Interviewer: The target is CFA/I fimbrial subunit D.

Target sequence: MRGSTHARRRLADRVKMLLASDLSRRWTLAEIGEEIGSSPVYLTQVFKQVEGMPLYRYQLQLRLARALDLLGKMDDLSALAAELGFSSHSHFTNVFRQAYGRSPAEFRQSSRGMAPLIT

Starting binder: MDALELAALVHYELIQSPLSPKIMKEANKIHRKATKIAKKAEKKGSKKEAIKAAKKILKLLEKLLKKTKSKTDRKGLKAAIAIVKEFIKFLKK

A model of the two together, with the target as the first chain:
């Protein structure tokens, strides 16, 4: 278990480093497998076992955390979605809403709703 | 790993690929069908049913590949097909 766990943790860490190196890149499992030297099925199984969540959900969480940082800096939500590697504005909106309970536009408007009260 | 996870991996591979809009629409249709197939297999819970589901998903992808001419689109579809084939081999061990 421990030797196997250590080796599996190293593989998962390499995947995490790869994903973090370029959040805008739309990594396929085939491309990740080529970079890591592992098959797509095996690497996704190991990643899920080590991290407790699927690789694709982990990547999504990284992008959504970055989205929170960018929402105050970028008005164009389609450009923001592209910057984070989402294939479309609607896909970004859906996953953002599932994660944070509100759309990106609603989330930003709630933050800015206090500004009109001050003005 | 089960058939629902396979359907998710296949869909992830395809939406991350630079597919043409036409083929992406077909890939999304396949995902909806694959999810229904996988849910049926999950209710039954056996490895045998998961393999059956994976083979149905494989047929859907292979049908799309046969009518796909673009090298870029074919590359993405072939990668998704390879994932399904690997999943079947994994379950048969």
């Amino acid at each position: 278990m421990r030797g196997s766990t250590h080796a599996r943790r190293r593989l998962a860490d390499r995947v995490k480093m790869l994903l973090a190196s370029d959040l805008s890149r739309r990594w396929t499992l085939a491309e990740i497998g080529e970079e890591i030297g592992s098959s797509p099925v095996y690497l996704t199984q190991v990643f899920k076992q080590v991290e407790g969540m699927p690789l694709y959900r982990y990547q999504l969480q990284l992008r959504l955390a970055r989205a929170l940082d960018l929402l105050g800096k970028m008005d164009d939500l389609s450009a923001l979605a592209a910057e984070l590697g989402f294939s479309s504005h609607s896909h970004f909106t859906n996953v953002f809403r599932q994660a944070y309970g509100r759309s990106p536009a609603e989330f930003r408007q709630s933050s800015r709703g206090m500004a009109p009260l001050i003005t | 790993m089960d058939a629902l996870e396979l359907a998710a991996l296949v869909h992830y591979e395809l939406i991350q690929s630079p597919l043409s809009p036409k083929i992406m629409k077909e890939a999304n249709k396949i995902h909806r069908k694959a999810t229904k197939i996988a849910k049926k297999a999950e209710k039954k819970g056996s490895k045998k049913e998961a393999i059956k589901a994976a083979k149905k998903i494989l047929k859907l992808l292979e049908k799309l590949l046969k009518k796909t001419k673009s090298k870029t689109d074919r590359k993405g579809l072939k990668a998704a097909i390879a994932i399904v084939k690997e999943f079947i081999k994994f379950l048969k061990k």

Designer: All the structures and binding effects we discuss are computed predictions, not measurements.

Interviewer: What is the expected affinity change for the binder's p.Glu5His variant?

Designer: A decrease. Glu5, in the binder's first helix, forms a salt bridge with the target's Lys48. With histidine the binder cannot be placed reliably, so the new contacts are unknown, but a mostly neutral ring is probably a poor substitute for the negative charge.

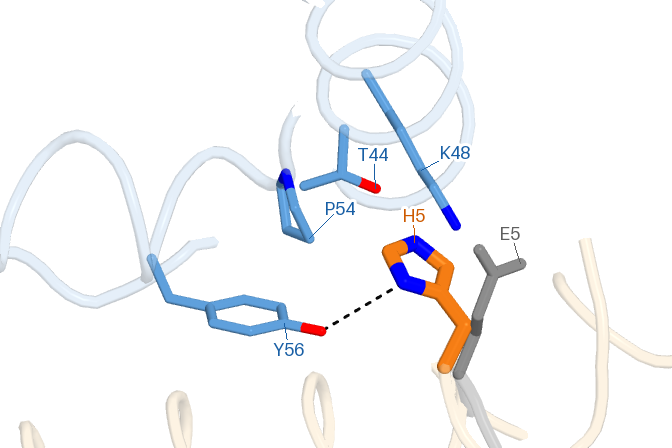
The binder's p.Glu5His edit near the target's Lys48 and Tyr56, with the old side chain gray, the new one orange and target residues blue. Throughout, dashed lines are the polar contacts of just the one model drawn; the text counts only contacts that most of the models share.

Interviewer: Can you tell me whether p.Glu86Val is predicted to make a weaker binder?

Designer: Yes, weaker. Glu86, in the binder's fourth helix, hydrogen-bonds to the target's Ser39 and the backbone of Val41, and also rests against Val41. The variant's position on the target is uncertain. Valine's side chain cannot make either bond, which may account for the loss.

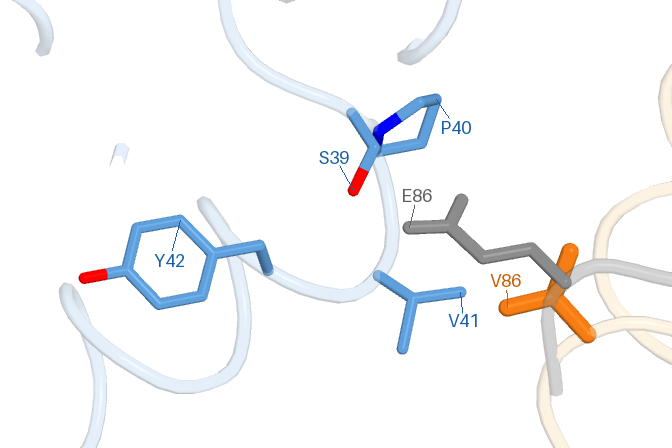
The p.Glu86Val edit beside the target's Ser39 and Val41.

Interviewer: Is the p.Glu13Ala variant modelled to bind less well than the incumbent, our best design so far?

Designer: Yes, less well. From the first helix, Glu13 lies against the target's Thr28 and Leu29 and hydrogen-bonds to the backbone of Leu29 and Ala30. Alanine yields no dependable model of the complex. Presumably a methyl group leaves those backbone groups without a partner.

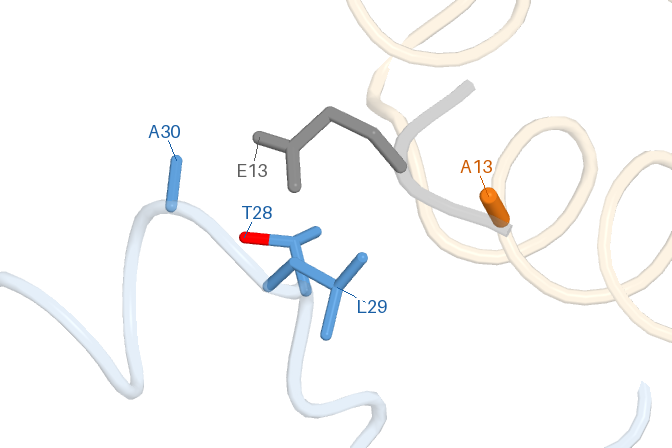
The p.Glu13Ala edit with the target's Thr28, Leu29 and Ala30.

Interviewer: How is affinity expected to change with p.Gln16Trp?

Designer: It falls. Gln16, further along the first helix, sits against the target's loop of Arg26, Trp27 and Thr28 and hydrogen-bonds to the Trp27 backbone. The tryptophan variant has no well-defined placement. Its large ring may be unable to reproduce that close polar fit.

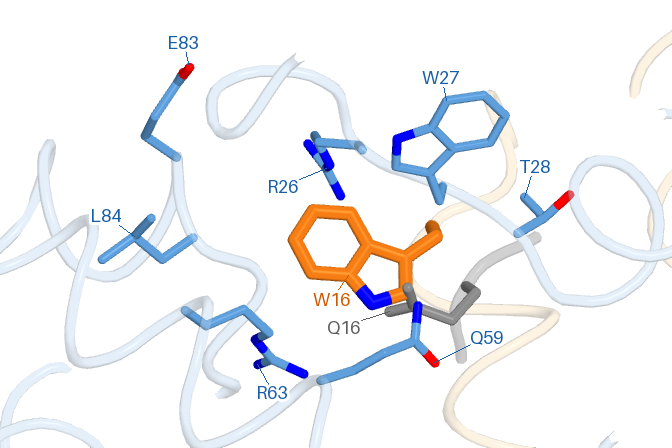
The p.Gln16Trp edit by the target's Arg26, Trp27 and Thr28.

Interviewer: I wonder whether p.Glu13Gln weakens predicted binding.

Designer: It does, and the binding arrangement becomes uncertain. Glutamine is about the size of glutamate, so filling the space seems insufficient. The target's Leu29 and Ala30 lie where a loop gives way to a helix, and such sites often expose backbone NH groups that favor a negatively charged acceptor.

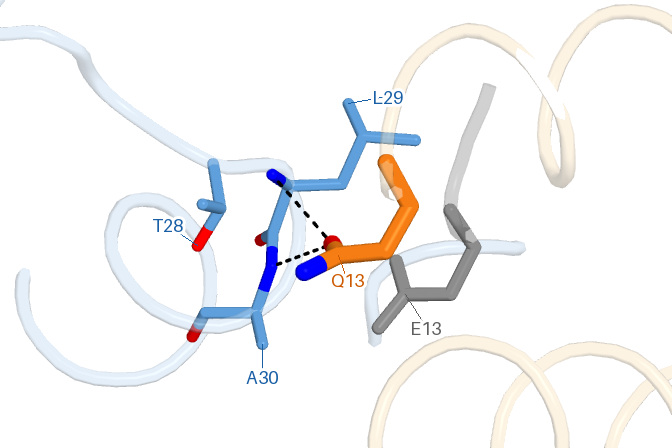
The p.Glu13Gln edit near the target's Thr28, Leu29 and Ala30.

Interviewer: Does p.Leu9Phe bind less well than the incumbent in the predictions?

Designer: Yes, less well. Leu9, on the first helix, nestles among the target's Leu29, Thr44 and Tyr56. Phenylalanine is also hydrophobic, yet gives no trustworthy picture of the complex. I infer that shape matters here, and that a larger, flat ring fits poorly.

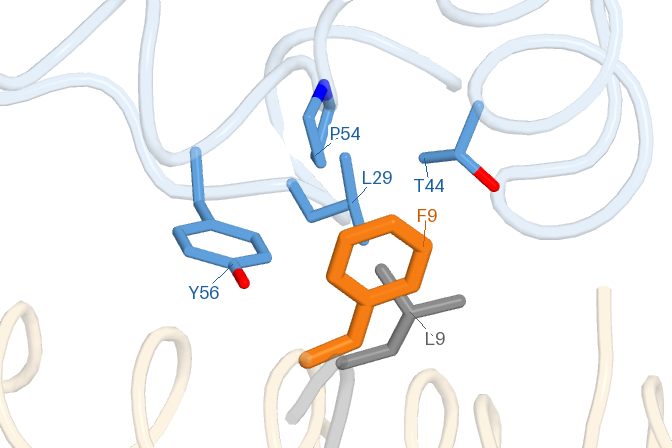
The p.Leu9Phe edit among the target's Leu29, Thr44 and Tyr56.

Interviewer: What affinity change is expected from p.Ile83Phe?

Designer: An increase. Ile83, in the fourth helix, contacts the target's Leu29 and Pro40. Phenylalanine keeps both and also reaches Val41, so the gain plausibly comes from covering more of this nonpolar patch. This variant becomes the incumbent, and Phe83 is carried forward.

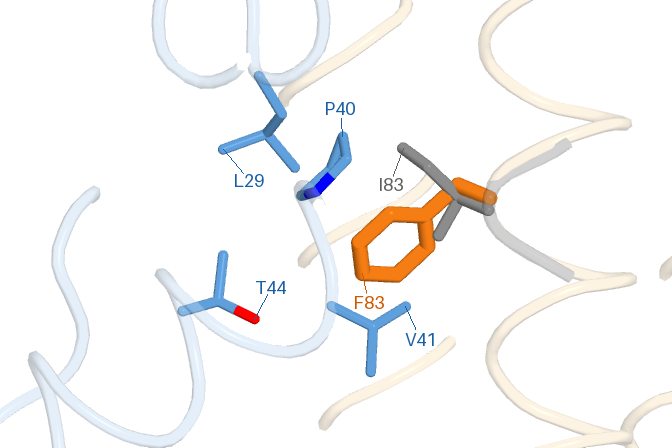
The p.Ile83Phe edit with the target's Leu29, Pro40 and Val41.

Interviewer: Would you expect p.Gln16Lys to make a weaker binder?

Designer: Yes, a much weaker one. Glutamine's fit along the target loop and its bond to the Trp27 backbone give way to an unresolved arrangement. Lysine is longer and lacks the amide, and its positive charge may be unwelcome near the target's Arg26.

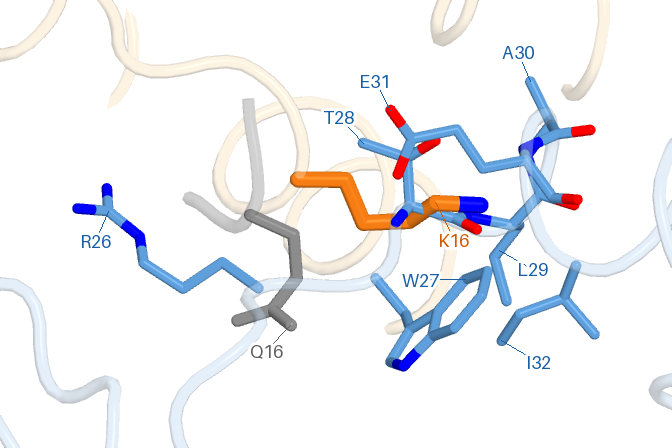
The p.Gln16Lys variant laid onto the earlier design's pose, near the target's Arg26, Trp27 and Thr28.

Interviewer: Is p.Glu13Tyr computed to bind less well than the incumbent?

Designer: Yes, far less well, with no reliable placement on the target. Tyrosine can hydrogen-bond, but its hydroxyl is uncharged and sits at the end of a bulky ring. It probably cannot meet the backbone of the target's Leu29 and Ala30 as glutamate does.

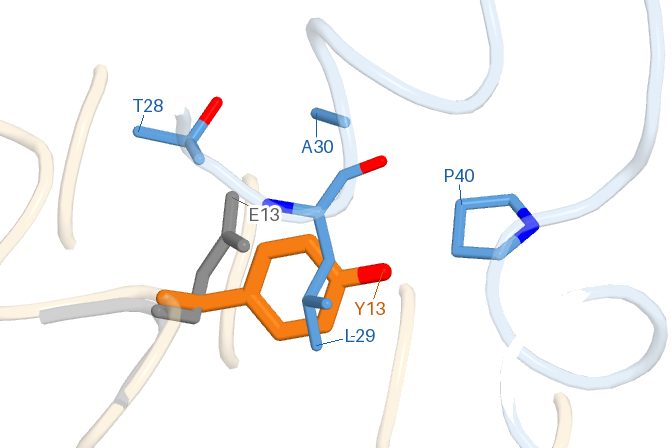
The p.Glu13Tyr variant superposed on the earlier design's pose, by the target's Thr28, Leu29 and Ala30.

Interviewer: What is the predicted effect of p.Gln16Asn on affinity?

Designer: A large increase. Like glutamine, asparagine lies against the target's Arg26, Trp27 and Thr28 and hydrogen-bonds to the Trp27 backbone, so the contacts alone don't explain it. Perhaps a side chain one carbon shorter makes the same bond with less strain or less loss of flexibility. Asn16 joins Phe83 in the new incumbent.

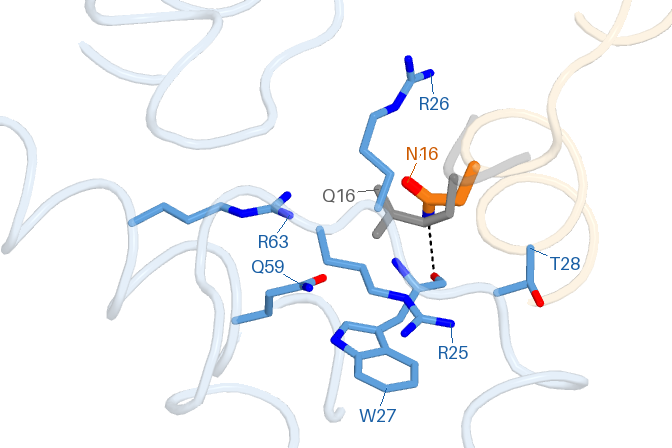
The p.Gln16Asn edit alongside the target's Arg26, Trp27 and Thr28.

Interviewer: Could you say whether p.Glu86Gln weakens the modelled binding?

Designer: Yes, it weakens it. In this incumbent, Glu86 hydrogen-bonds to the target's Ser39 and leans on Val41. Glutamine keeps the Val41 contact but loses the bond. As with valine, the negative charge is gone, which suggests that a carboxylate suits this spot.

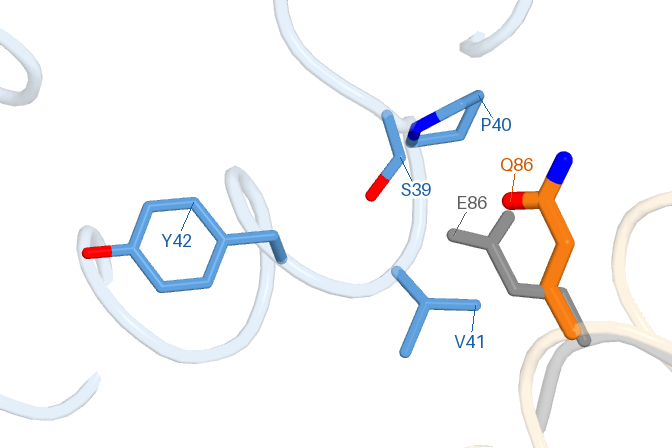
The p.Glu86Gln edit near the target's Ser39 and Val41.

Interviewer: Should we expect p.Asn16Leu to bind less well than the incumbent?

Designer: Yes, far less well, and the model no longer settles on a clear arrangement. Leucine is close to asparagine in size, but its side chain cannot hydrogen-bond to the target's Trp27 backbone. That loop seems to need polarity as well as compactness.

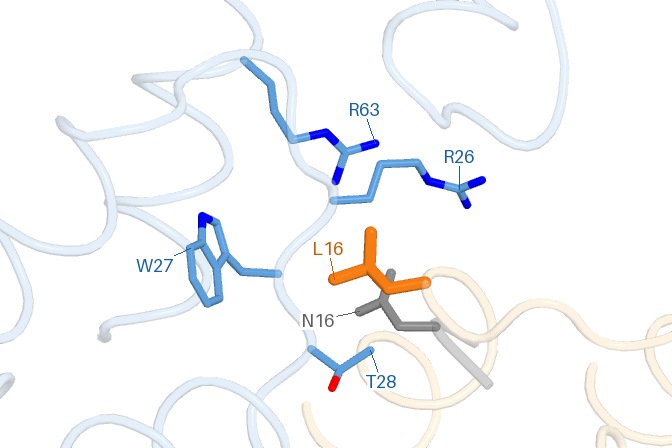
The p.Asn16Leu edit beside the target's Arg26, Trp27 and Thr28.

Interviewer: Which way is affinity expected to move with p.Glu86Lys?

Designer: Sharply down. Where glutamate bonds to the target's Ser39 and rests on Val41, lysine only grazes the two. Reversing the charge costs more than neutralizing it with glutamine, consistent with a preference for an acidic side chain.

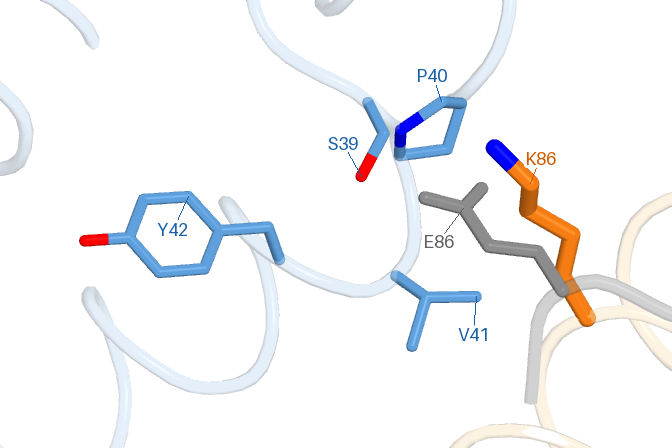
The p.Glu86Lys edit with the target's Ser39 and Val41.

Interviewer: I'm curious whether p.Glu13Trp is predicted to be a weaker binder.

Designer: Yes, much weaker, and its contacts cannot be read with confidence. Tryptophan has no good acceptor to replace glutamate at the backbone of the target's Leu29 and Ala30. Alanine, glutamine and tyrosine also lose here, so the missing carboxylate is the likely common cause, with bulk perhaps adding to it.

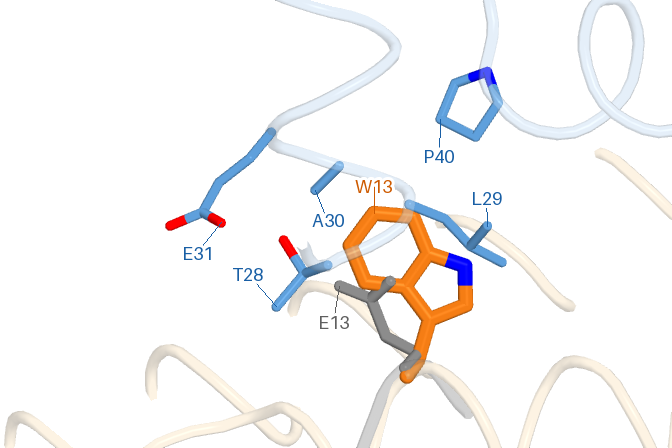
The p.Glu13Trp variant laid onto the earlier design's pose, near the target's Thr28, Leu29 and Ala30.

Interviewer: In the model, does p.Glu5Lys bind less well than the incumbent?

Designer: Yes, less well. The salt bridge with the target's Lys48 disappears, and the new lysine makes no lasting contact with the target. Two positive charges would tend to avoid each other. Together with histidine, this points to the value of the charge pair.

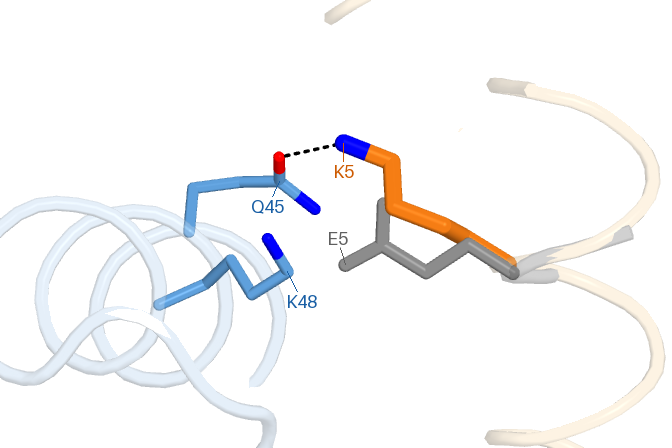
The p.Glu5Lys edit near the target's Gln45 and Lys48.

Interviewer: What is the expected affinity change for p.Phe87Met?

Designer: An increase. Phe87, in the fourth helix, only brushes the target's Val41, whereas methionine settles against both Val41 and Gln45. Its flexible chain may follow a surface that the rigid ring cannot. The binder's Glu86 loses its hydrogen bond to the target's Ser39, so that bond is evidently dispensable in this setting. Met87 joins Asn16 and Phe83 in the incumbent.

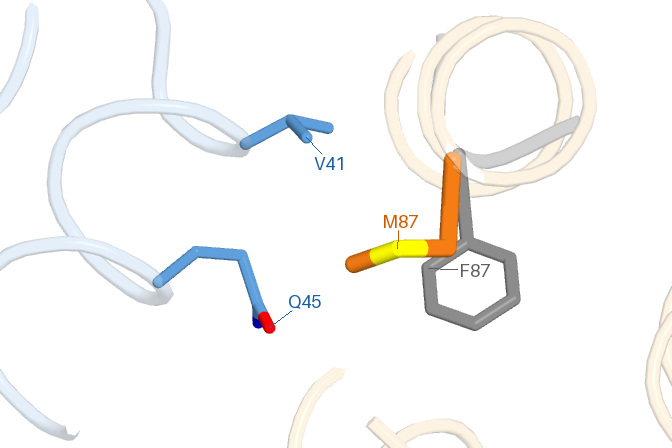
The p.Phe87Met edit by the target's Val41 and Gln45.

Interviewer: Might p.Ala8Phe make the predicted binding weaker?

Designer: Not weaker, just about equivalent. Ala8, in the first helix, touches the target's Tyr56, and phenylalanine does the same without gaining another partner. There seems to be room for the ring but little to gain from it. The incumbent keeps alanine.

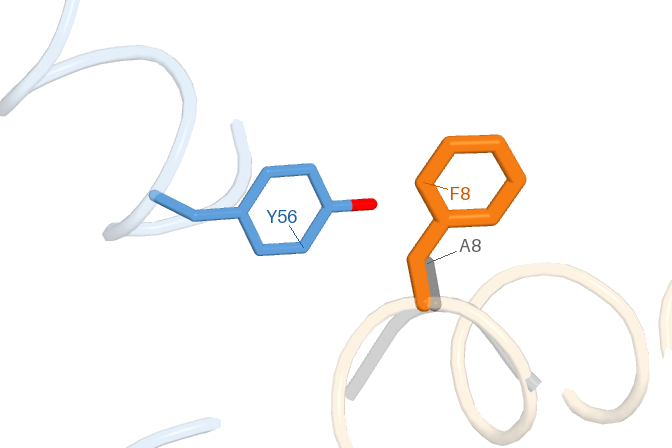
The p.Ala8Phe edit next to the target's Tyr56.

Interviewer: Is p.Asn28His modelled to bind less well than the incumbent?

Designer: No, about as well. The binder's position 28 is in its second helix, and neither asparagine nor histidine there makes a persistent contact with the target, which probably explains the indifference. Asn28 stays.

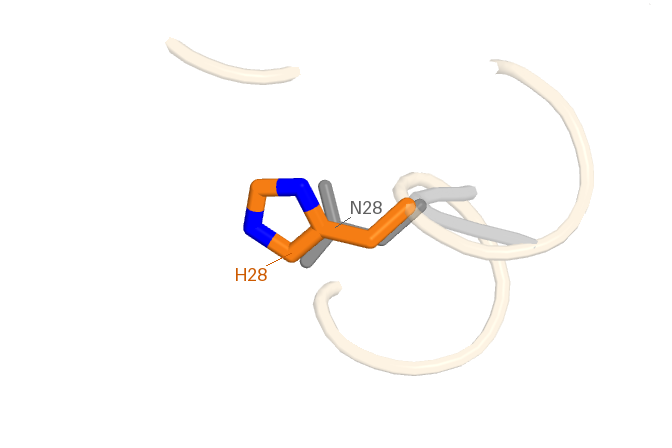
The p.Asn28His edit, with no target residue close enough to be drawn.

Interviewer: What change in affinity is predicted for p.Leu9Ser?

Designer: A large decrease. Leucine fits against the target's Leu29, Thr44 and Tyr56, while small, polar serine scarcely reaches Leu29. The binder's Tyr12 also loses contact with the target's Leu55, and its Met87 with the target's Gln45. Given that phenylalanine loses too, I infer that a leucine-sized hydrophobic group helps seat both helices.

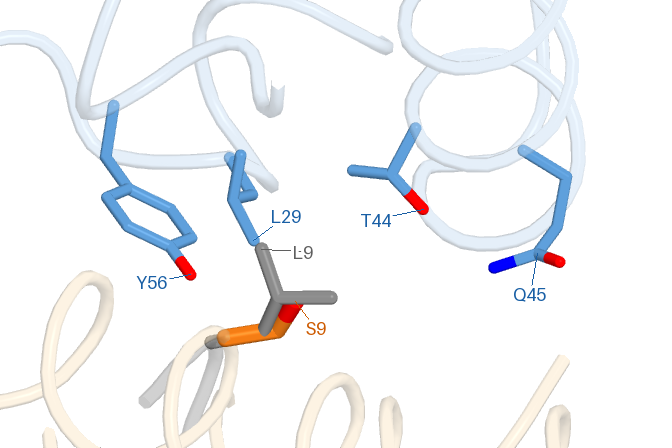
The p.Leu9Ser edit among the target's Leu29, Thr44, Gln45 and Tyr56.

Interviewer: Which design comes out best overall?

Designer: The one carrying p.Gln16Asn, p.Ile83Phe and p.Phe87Met. It is predicted to bind far better than the starting design, and its interface is modelled with confidence.

Final binder: MDALELAALVHYELINSPLSPKIMKEANKIHRKATKIAKKAEKKGSKKEAIKAAKKILKLLEKLLKKTKSKTDRKGLKAAIAFVKEMIKFLKK

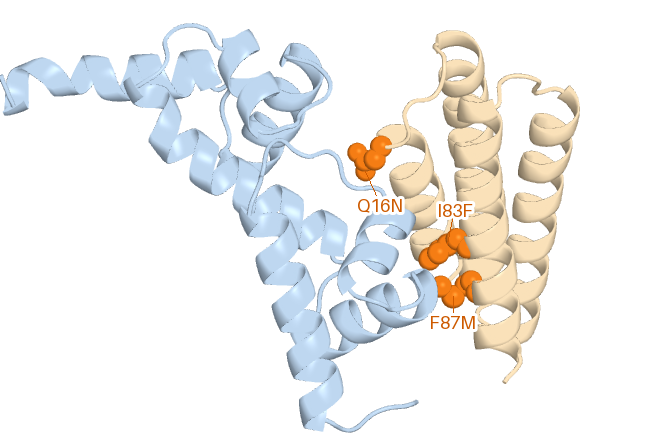
The whole final complex, with the target pale blue, the binder pale orange and the side chains that differ from the start as orange spheres.

Interviewer: What does this target want from a binder?

Designer: The predictions favor a hydrophobic center with closely matched polar groups around it, supplied by the binder's first and fourth helices.

In the center, they favor leucine at binder position 9 against the target's Leu29, Thr44 and Tyr56, phenylalanine at 83 over Leu29, Pro40 and Val41, and methionine at 87 against Val41 and Gln45. The binder's Tyr12 and Phe90 add packing, and Tyr12 hydrogen-bonds to the target's Gln59 and Trp27 backbone, though no variant tests either residue.

Around that center, they favor glutamate at binder position 13 for the backbone of the target's Leu29 and Ala30, a short amide at 16 for the Trp27 backbone, and glutamate at 5 opposite Lys48. Glutamate also beats every replacement tried at 86, although those comparisons precede Met87 and the final design keeps only its packing against the target's Val41.

The predictions argue against removing or reversing those negative charges, putting bulky, hydrophobic or positive side chains at 16, and swapping Leu9 for a large ring or a small polar group. Aromatic bulk depends on the site: it is expected to help at binder position 83, make little difference at 8, and do worse than methionine at 87.